# Side-chain changes in a minibinder for a Streptomyces DUF6193 protein

The target was a DUF6193 family natural product biosynthesis protein from an unclassified Streptomyces.

Target sequence: MSEPDAPLPPRRPLPPKPELPDMAEARRRGPAAEVEARWLSLRLAWEWYRSVHGAGVGRRGTIALMEAAMADPVLRQFYPHTSHYNLHFSSTTERIYPKVAPYVMPLGDGRFRVLGANPPVDEEVDTAEEAVALVVARLAPGTPLAATGRPWDAPPTG

Starting binder sequence: HHHHDEDLSEEEREAIERIRELAEYMLEAGFDKDVIIDLVDEAVYEGGLSEDVFEELKEEVRSS

A model of the two together, with the target as the first chain:
């Protein structure tokens, strides 16, 4: 195991907990509510995590990706997962890695790499907003939204 | 299937304990367990700790 200077903050009082959504209540309301609560909970957890450990390029990148994705009317309806700074988007509310959409990797130089899905992408872009736009541009037709179960590219009802 | 505690350095043991403390605080604060597991995964990765360490900590969160 490498020397952990960056990963271990000094022992000190932890920041106050944020006001969190009630995930159990959101799950009872249905998948749209659960997806919304998951995005907020995950973002709050990452912001809190950053406040404990400090900002680094990876942590800043993941948070920027979440903020950009939450602002996108399509990606905000997918269920998010993070792994090794990467942001993944799922068609279900379960913790599984279905290969339904490209995922985004923040890079050490502050740029982003968009990877995967069908057909696979492998492109680097400069900003989180560009990465989100590229994920949306490469979503397969008919990919179901986690929030509704409907295809992301279906006309709005009503 | 389990890592051996006697194979860990003192630095690794301290890192694991700090991640455990973080997870416990997040549980007490009311974070959802699946969110906590995502952050534990991140902390394990940042610490250069093994997948076996992550799996053990994940099970601790799930069983809490």
């Amino acid at each position: 195991m490498s020397e952990p200077d960056a990963p271990l903050p000094p022992r000190r009082p932890l920041p106050p907990k944020p006001e969190l959504p009630d995930m159990a209540e959101a799950r009872r309301r249905g998948p749209a509510a659960e997806v919304e609560a998951r995005w907020l909970s995950l973002r709050l957890a990452w912001e809190w995590y950053r406040s404990v450990h400090g900002a680094g390029v990876g942590r800043r990148g993941t948070i920027a990706l979440m903020e950009a994705a939450m602002a996108d009317p399509v990606l905000r309806q997918f269920y998010p997962h993070t792994s090794h700074y990467n942001l993944h988007f799922s068609s279900t509310t379960e913790r599984i890695y279905p290969k339904v959409a490209p995922y985004v990797m923040p890079l050490g130089d502050g740029r982003f790499r968009v990877l995967g899905a069908n057909p696979p992408v492998d492109e680097e872009v400069d900003t989180a907003e560009e990465a989100v736009a590229l994920v949306v541009a490469r979503l397969a037709p008919g990919t179901p939204l986690a929030a509704t179960g409907r295809p992301w590219d279906a006309p709005p009802t009503g | 299937h389990h890592h051996h505690d006697e194979d860990l350095s003192e630095e690794e043991r301290e890192a694991i304990e700090r991640i455990r403390e973080l997870a416990e605080y997040m549980l007490e604060a009311g974070f959802d367990k699946d969110v906590i597991i995502d952050l534990v995964d991140e902390a394990v990765y940042e610490g250069g700790l093994s997948e076996d360490v992550f799996e053990e900590l994940k099970e601790e969160v799930r069983s809490s």

All structures and outcomes described here were computed, and none was measured in an experiment.

## Step 1: A15->L

A15, in the binder's second helix, only grazed target L8. Carrying A15->L, the modelled complex appeared about as stable as the starting design, which remained the baseline. The leucine rested against L8, but this hydrophobic contact with a target loop seemed to add little.

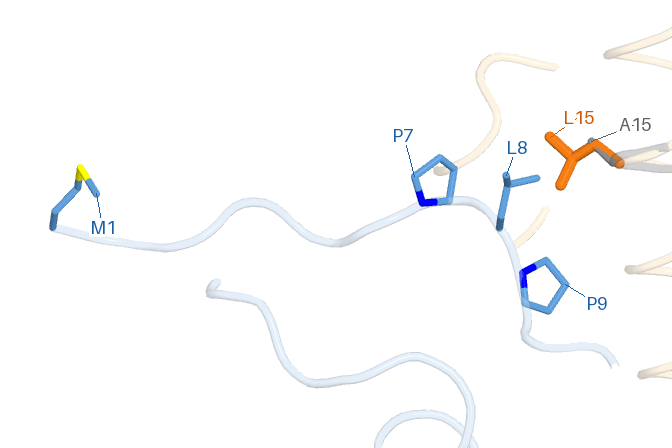
A15->L near target P7, L8 and P9, with the old side chain in gray, the new one in orange and target residues in blue. These views use one predicted model apiece and draw its polar contacts as dashes; the text counts only contacts that most of the models share.

## Step 2: Y25->D

Binder Y25, also in helix 2, lay against target L14 and W48 and hydrogen-bonded to the backbone of P15. With Y25->D installed, the design was predicted to be a superior binder, and it became the baseline.

The aspartate gave up the hydrogen bond but still touched L14 and W48, and it formed a salt bridge with target R11. Binder I19, M26 and F31 gained contacts with target L8, A45 and L44, respectively, while binder A29 left target K17. Charge pairing probably helped, and the smaller side chain may have let its neighbours settle closer.

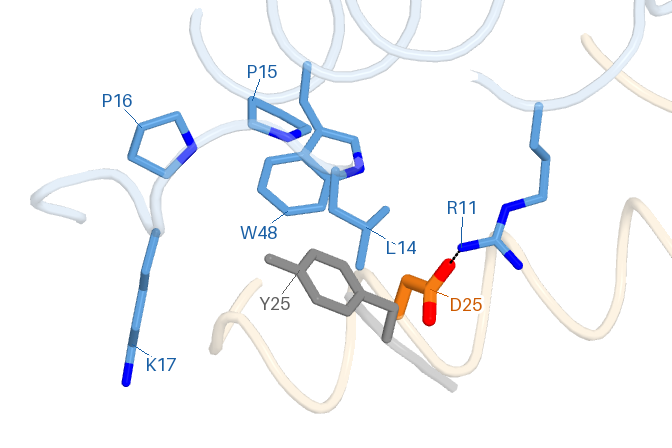
Y25->D with target R11, L14, P15, K17 and W48.

## Step 3: E42->Q

In the binder's third helix, E42 touched target W46, Y49, S83 and H84 and hydrogen-bonded to the backbone from S83 to Y85. What E42->Q did to predicted binding was strengthen it, and the change was carried forward.

The glutamine sat against W46, Y49 and Y85, keeping only the backbone bond to Y85. The contacts alone did not explain the gain. A plausible reason was that a neutral amide costs less than a carboxylate to withdraw from water into aromatic surroundings.

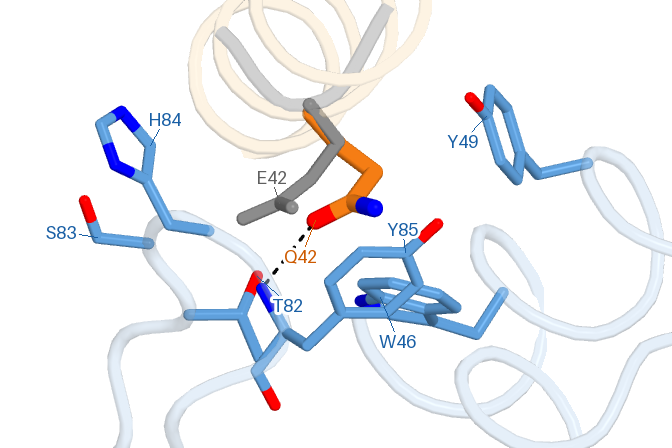
E42->Q among target W46, Y49, S83, H84 and Y85.

## Step 4: D41->R

Binder D41, in helix 3, hydrogen-bonded to target S83 and the backbone of H84. The binder was modified through D41->R, and its computed affinity held roughly steady, so the baseline stood. The arginine leaned on S83 without either bond, suggesting that those bonds brought little net benefit.

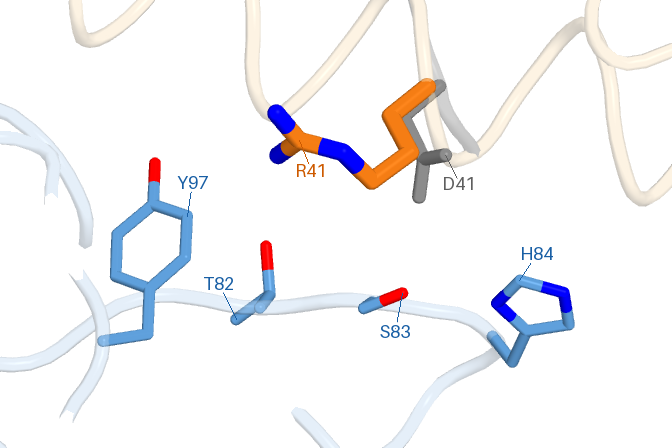
D41->R beside target T82, S83, H84 and Y97.

## Step 5: G47->F

G47, in binder helix 3, made only glancing contact with target L8. Carrying G47->F, the complex appeared about as stable as the baseline in the prediction, and glycine was retained. The ring reached target P7 and L8, and binder E46 also met P7. However, binder I19 lost target L8 and binder A43 lost target Y49, so gains and losses may have cancelled.

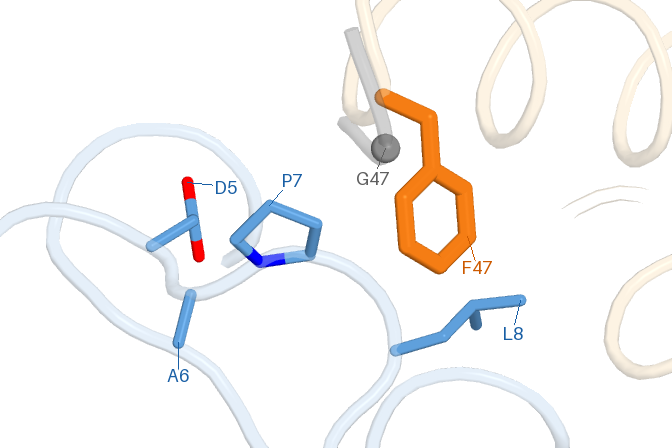
G47->F near target D5, A6, P7 and L8.

## Step 6: D41->E

Binder D41, with its hydrogen bonds to target S83 and the H84 backbone, was lengthened by a methylene group. With D41->E installed, the design was predicted to be a roughly equivalent binder and was not adopted. The glutamate preserved those bonds, lay against S83 and added a bond to the H84 side chain. Since aspartate, glutamate and arginine fared alike, the position seemed indifferent to the sign of its charge.

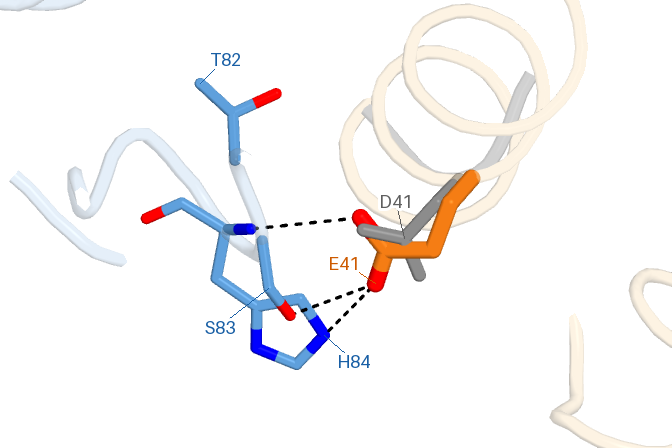
D41->E beside target T82, S83 and H84.

## Step 7: Y45->Q

Binder Y45, in helix 3, rested on target H84 and Y85. What Y45->Q did to modelled binding was leave it much as it was, and the baseline kept tyrosine. The glutamine lost Y85 but touched H84 and hydrogen-bonded to it, perhaps trading aromatic contact for a polar interaction of similar worth.

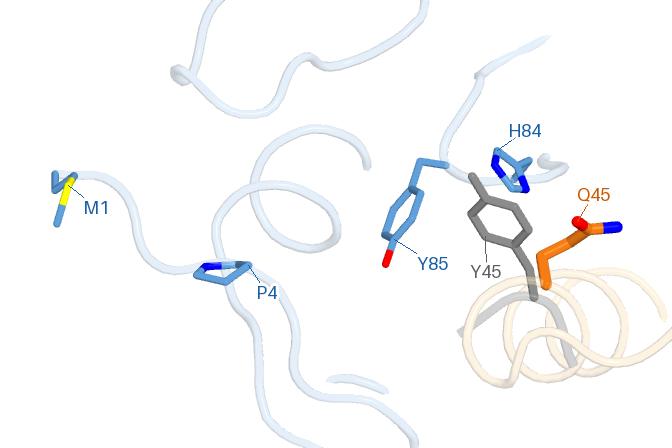
Y45->Q with target H84 and Y85.

## Step 8: E28->Y

E28, in binder helix 2, had no consistent partner on the target. When the binder was altered through E28->Y, its predicted affinity stayed about level, and the change was set aside. The tyrosine lay along target K17, while binder A43 lost target Y49. Contact with a flexible loop lysine probably offered little.

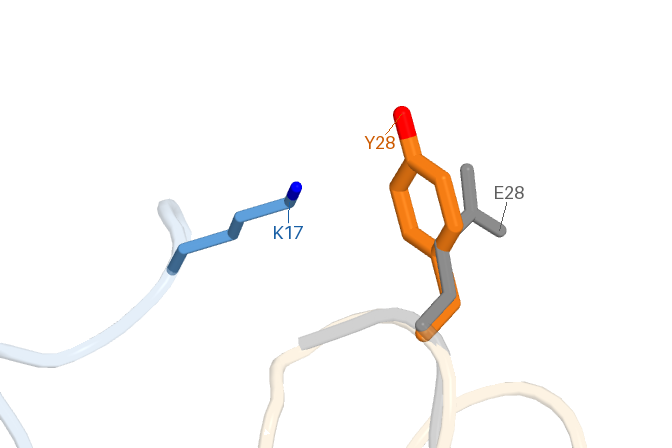
E28->Y next to target K17.

## Step 9: E11->V

Binder E11, in helix 2, also lacked a lasting contact with the target. Carrying E11->V, the computed complex appeared about as stable as the baseline, which was kept. The valine met target P7, another sign that extra hydrophobic contact with the target's N-terminal loop might be worth little.

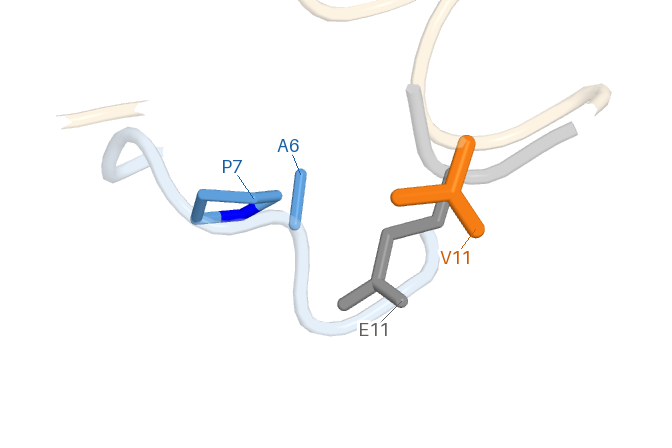
E11->V near target A6 and P7.

## Step 10: F31->K

F31, in the loop between binder helices 2 and 3, nestled among target P18, L20, L44, A45 and W48. With F31->K installed, the design was predicted to be a far inferior binder and was discarded. It could not be placed reliably on the target, so the lysine's contacts were unknown. The likely cause was the exchange of a broad nonpolar ring for a charged chain in a hydrophobic pocket.

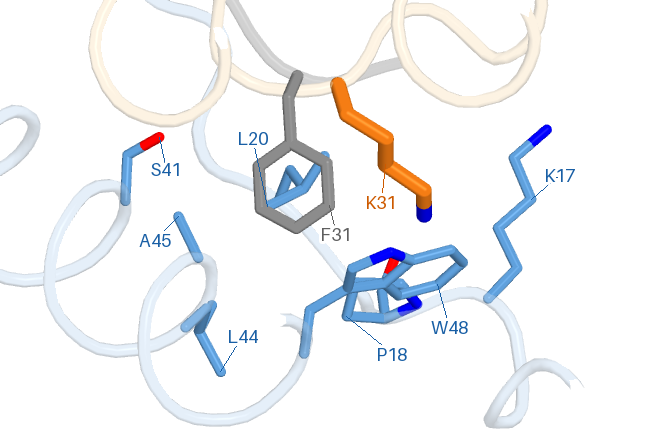
F31->K laid onto the earlier design's pose, among target P18, L20, L44, A45 and W48.

## Step 11: L39->M

Binder L39, in helix 3, pressed against target A45, W46 and Y49. The change L39->M left predicted binding essentially as it was, and leucine stayed. Methionine touched the same residues, presumably because its similar size and hydrophobicity suited this helical surface equally well.

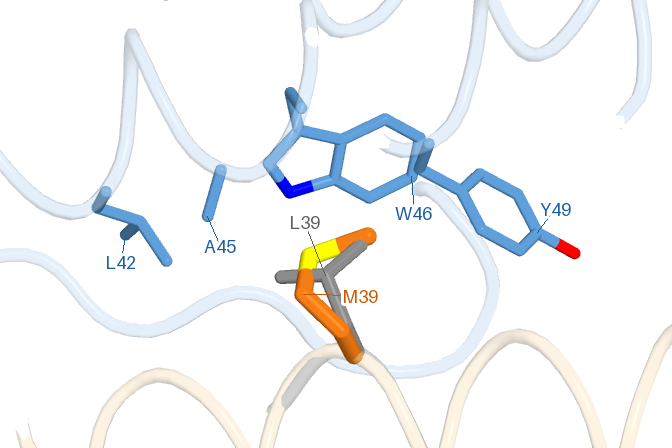
L39->M with target L42, A45, W46 and Y49.

## Step 12: A43->Y

A turn further along the helix, binder A43 sat against target Y49. The binder was modified through A43->Y, and its computed affinity fell, so the baseline kept alanine.

The tyrosine touched Y49 and reached target H53, and binder D38 gained target H81. Yet binder L22, M26 and A29 lost their contacts with target Y49, A45 and W48, respectively. The bulky ring may have acted as a wedge, easing helix 2 away from the target.

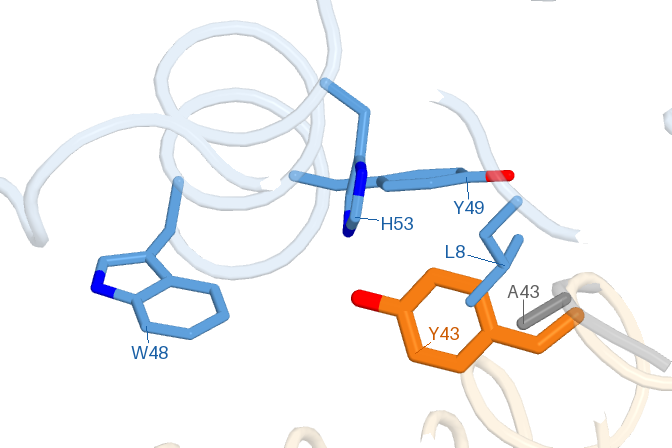
A43->Y among target L8, W48, Y49 and H53.

## Step 13: E21->Q

Binder E21, in helix 2, formed a salt bridge with target R11. Carrying E21->Q, the modelled complex appeared about as stable as the baseline, and the change was not kept. The glutamine found no regular partner. The bridge seemed dispensable, possibly because binder D25 also paired with R11.

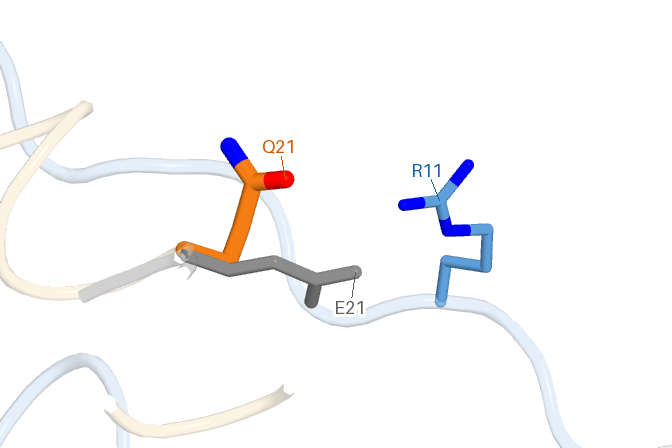
E21->Q near target R11.

## Step 14: D38->V

Binder D38, in helix 3, made a salt bridge with target R38, touched L42 and hydrogen-bonded to the backbone of T82. With D38->V installed, the design was predicted to be a superior binder and became the baseline.

The valine gave up the polar interactions and fitted against target L42 and T82. Binder A43 gained target L8, binder V35 lost target R38, and binder R62 no longer lay near the like-charged target R95. Nonpolar contact may have served better than a partly buried charge, and reduced repulsion could also have contributed.

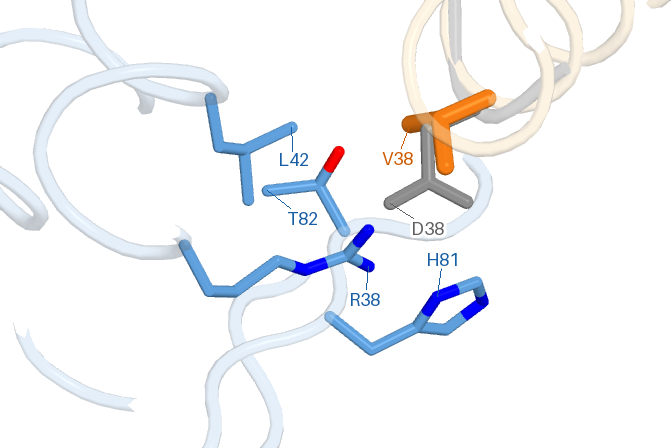
D38->V among target R38, L42, H81 and T82.

## Step 15: L39->M

In the baseline containing V38, binder L39 still touched target A45, W46 and Y49. What L39->M did to computed binding here was leave it about the same, and leucine was retained. Methionine held the same partners, again suggesting that the two were interchangeable. Binder R18 and A43 ceased to rest against target L8, at no evident cost.

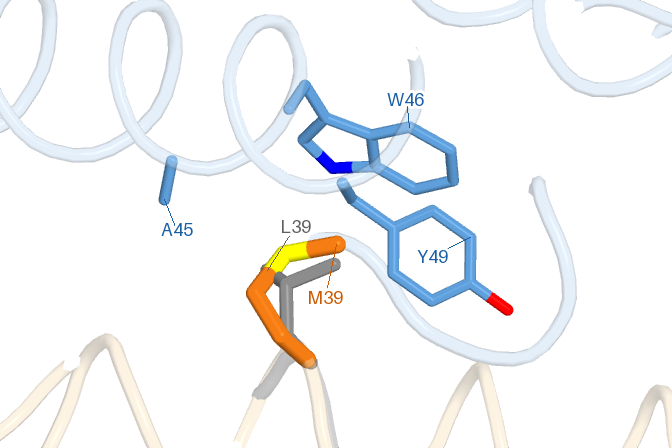
L39->M with target A45, W46 and Y49.

## Step 16: F31->L

The binder's loop residue F31 lay among target P18, L20, L44, A45 and W48. When the binder was altered through F31->L, its predicted affinity fell sharply, and the baseline stood.

The leucine touched only target K17, and the binder shifted on the target. Binder L39 gained target W48, but binder R18 and L22 parted from target L8 and Y49, respectively, and binder R62 again approached target R95. Taken with the lysine result, this suggested that the pocket required the size and flat shape of the ring as well as its hydrophobicity.

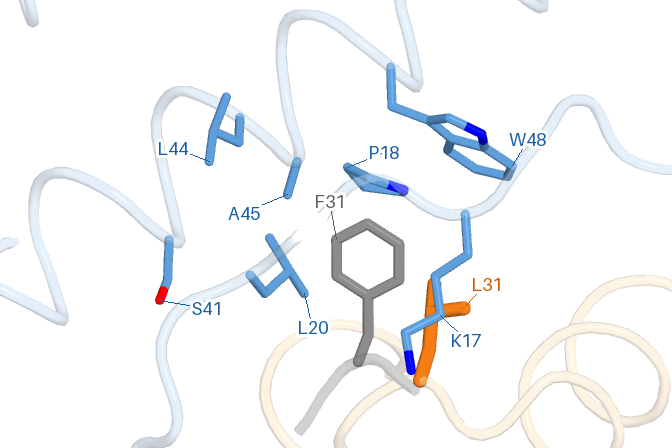
F31->L among target K17, P18, L20, L44, A45 and W48.

## The design carrying Y25->D/D38->V/E42->Q

The best design combined Y25->D/D38->V/E42->Q. It was predicted to bind far better than the starting design, and its interface was modelled with confidence.

Final binder sequence: HHHHDEDLSEEEREAIERIRELAEDMLEAGFDKDVIIVLVDQAVYEGGLSEDVFEELKEEVRSS

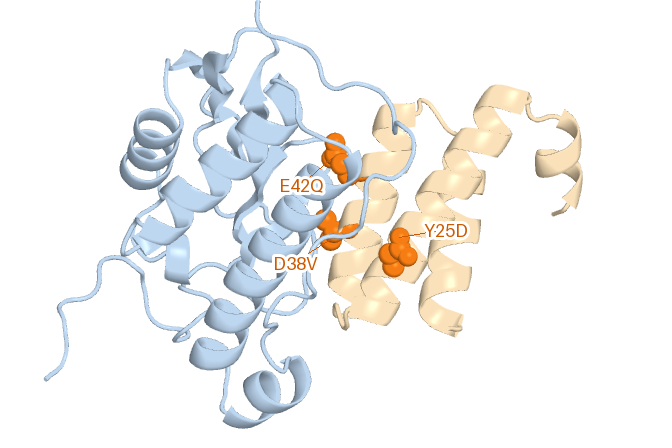
The whole final complex, with the target in pale blue, the binder in pale orange and the side chains of Y25->D/D38->V/E42->Q as orange spheres.

## What the predictions favored

The modelled interface centred on the target helix bearing L42, A45, W46, W48 and Y49, which was covered by binder L22, M26, A29, F31, V35, V38, L39, Q42 and A43. The predictions most strongly favored keeping phenylalanine at binder position 31. They accepted leucine or methionine at 39 and preferred a small alanine to tyrosine at 43.

Where binder helix 3 met target T82 to Y85, neutral side chains were favored over acids at two positions: valine at 38 and glutamine at 42, whose amide bonded to the backbone of target H84 and Y85 in the final model. An acid was favored at binder position 25, within reach of target R11.

The predictions argued against a charged or smaller aliphatic residue at binder position 31 and against a bulky ring at 43. Added contacts with the target's N-terminal loop or K17 earned no clear gain, nor did the polar exchanges at binder positions 21, 41 and 45. They favored matching size and charge to each local surface over simply adding contacts.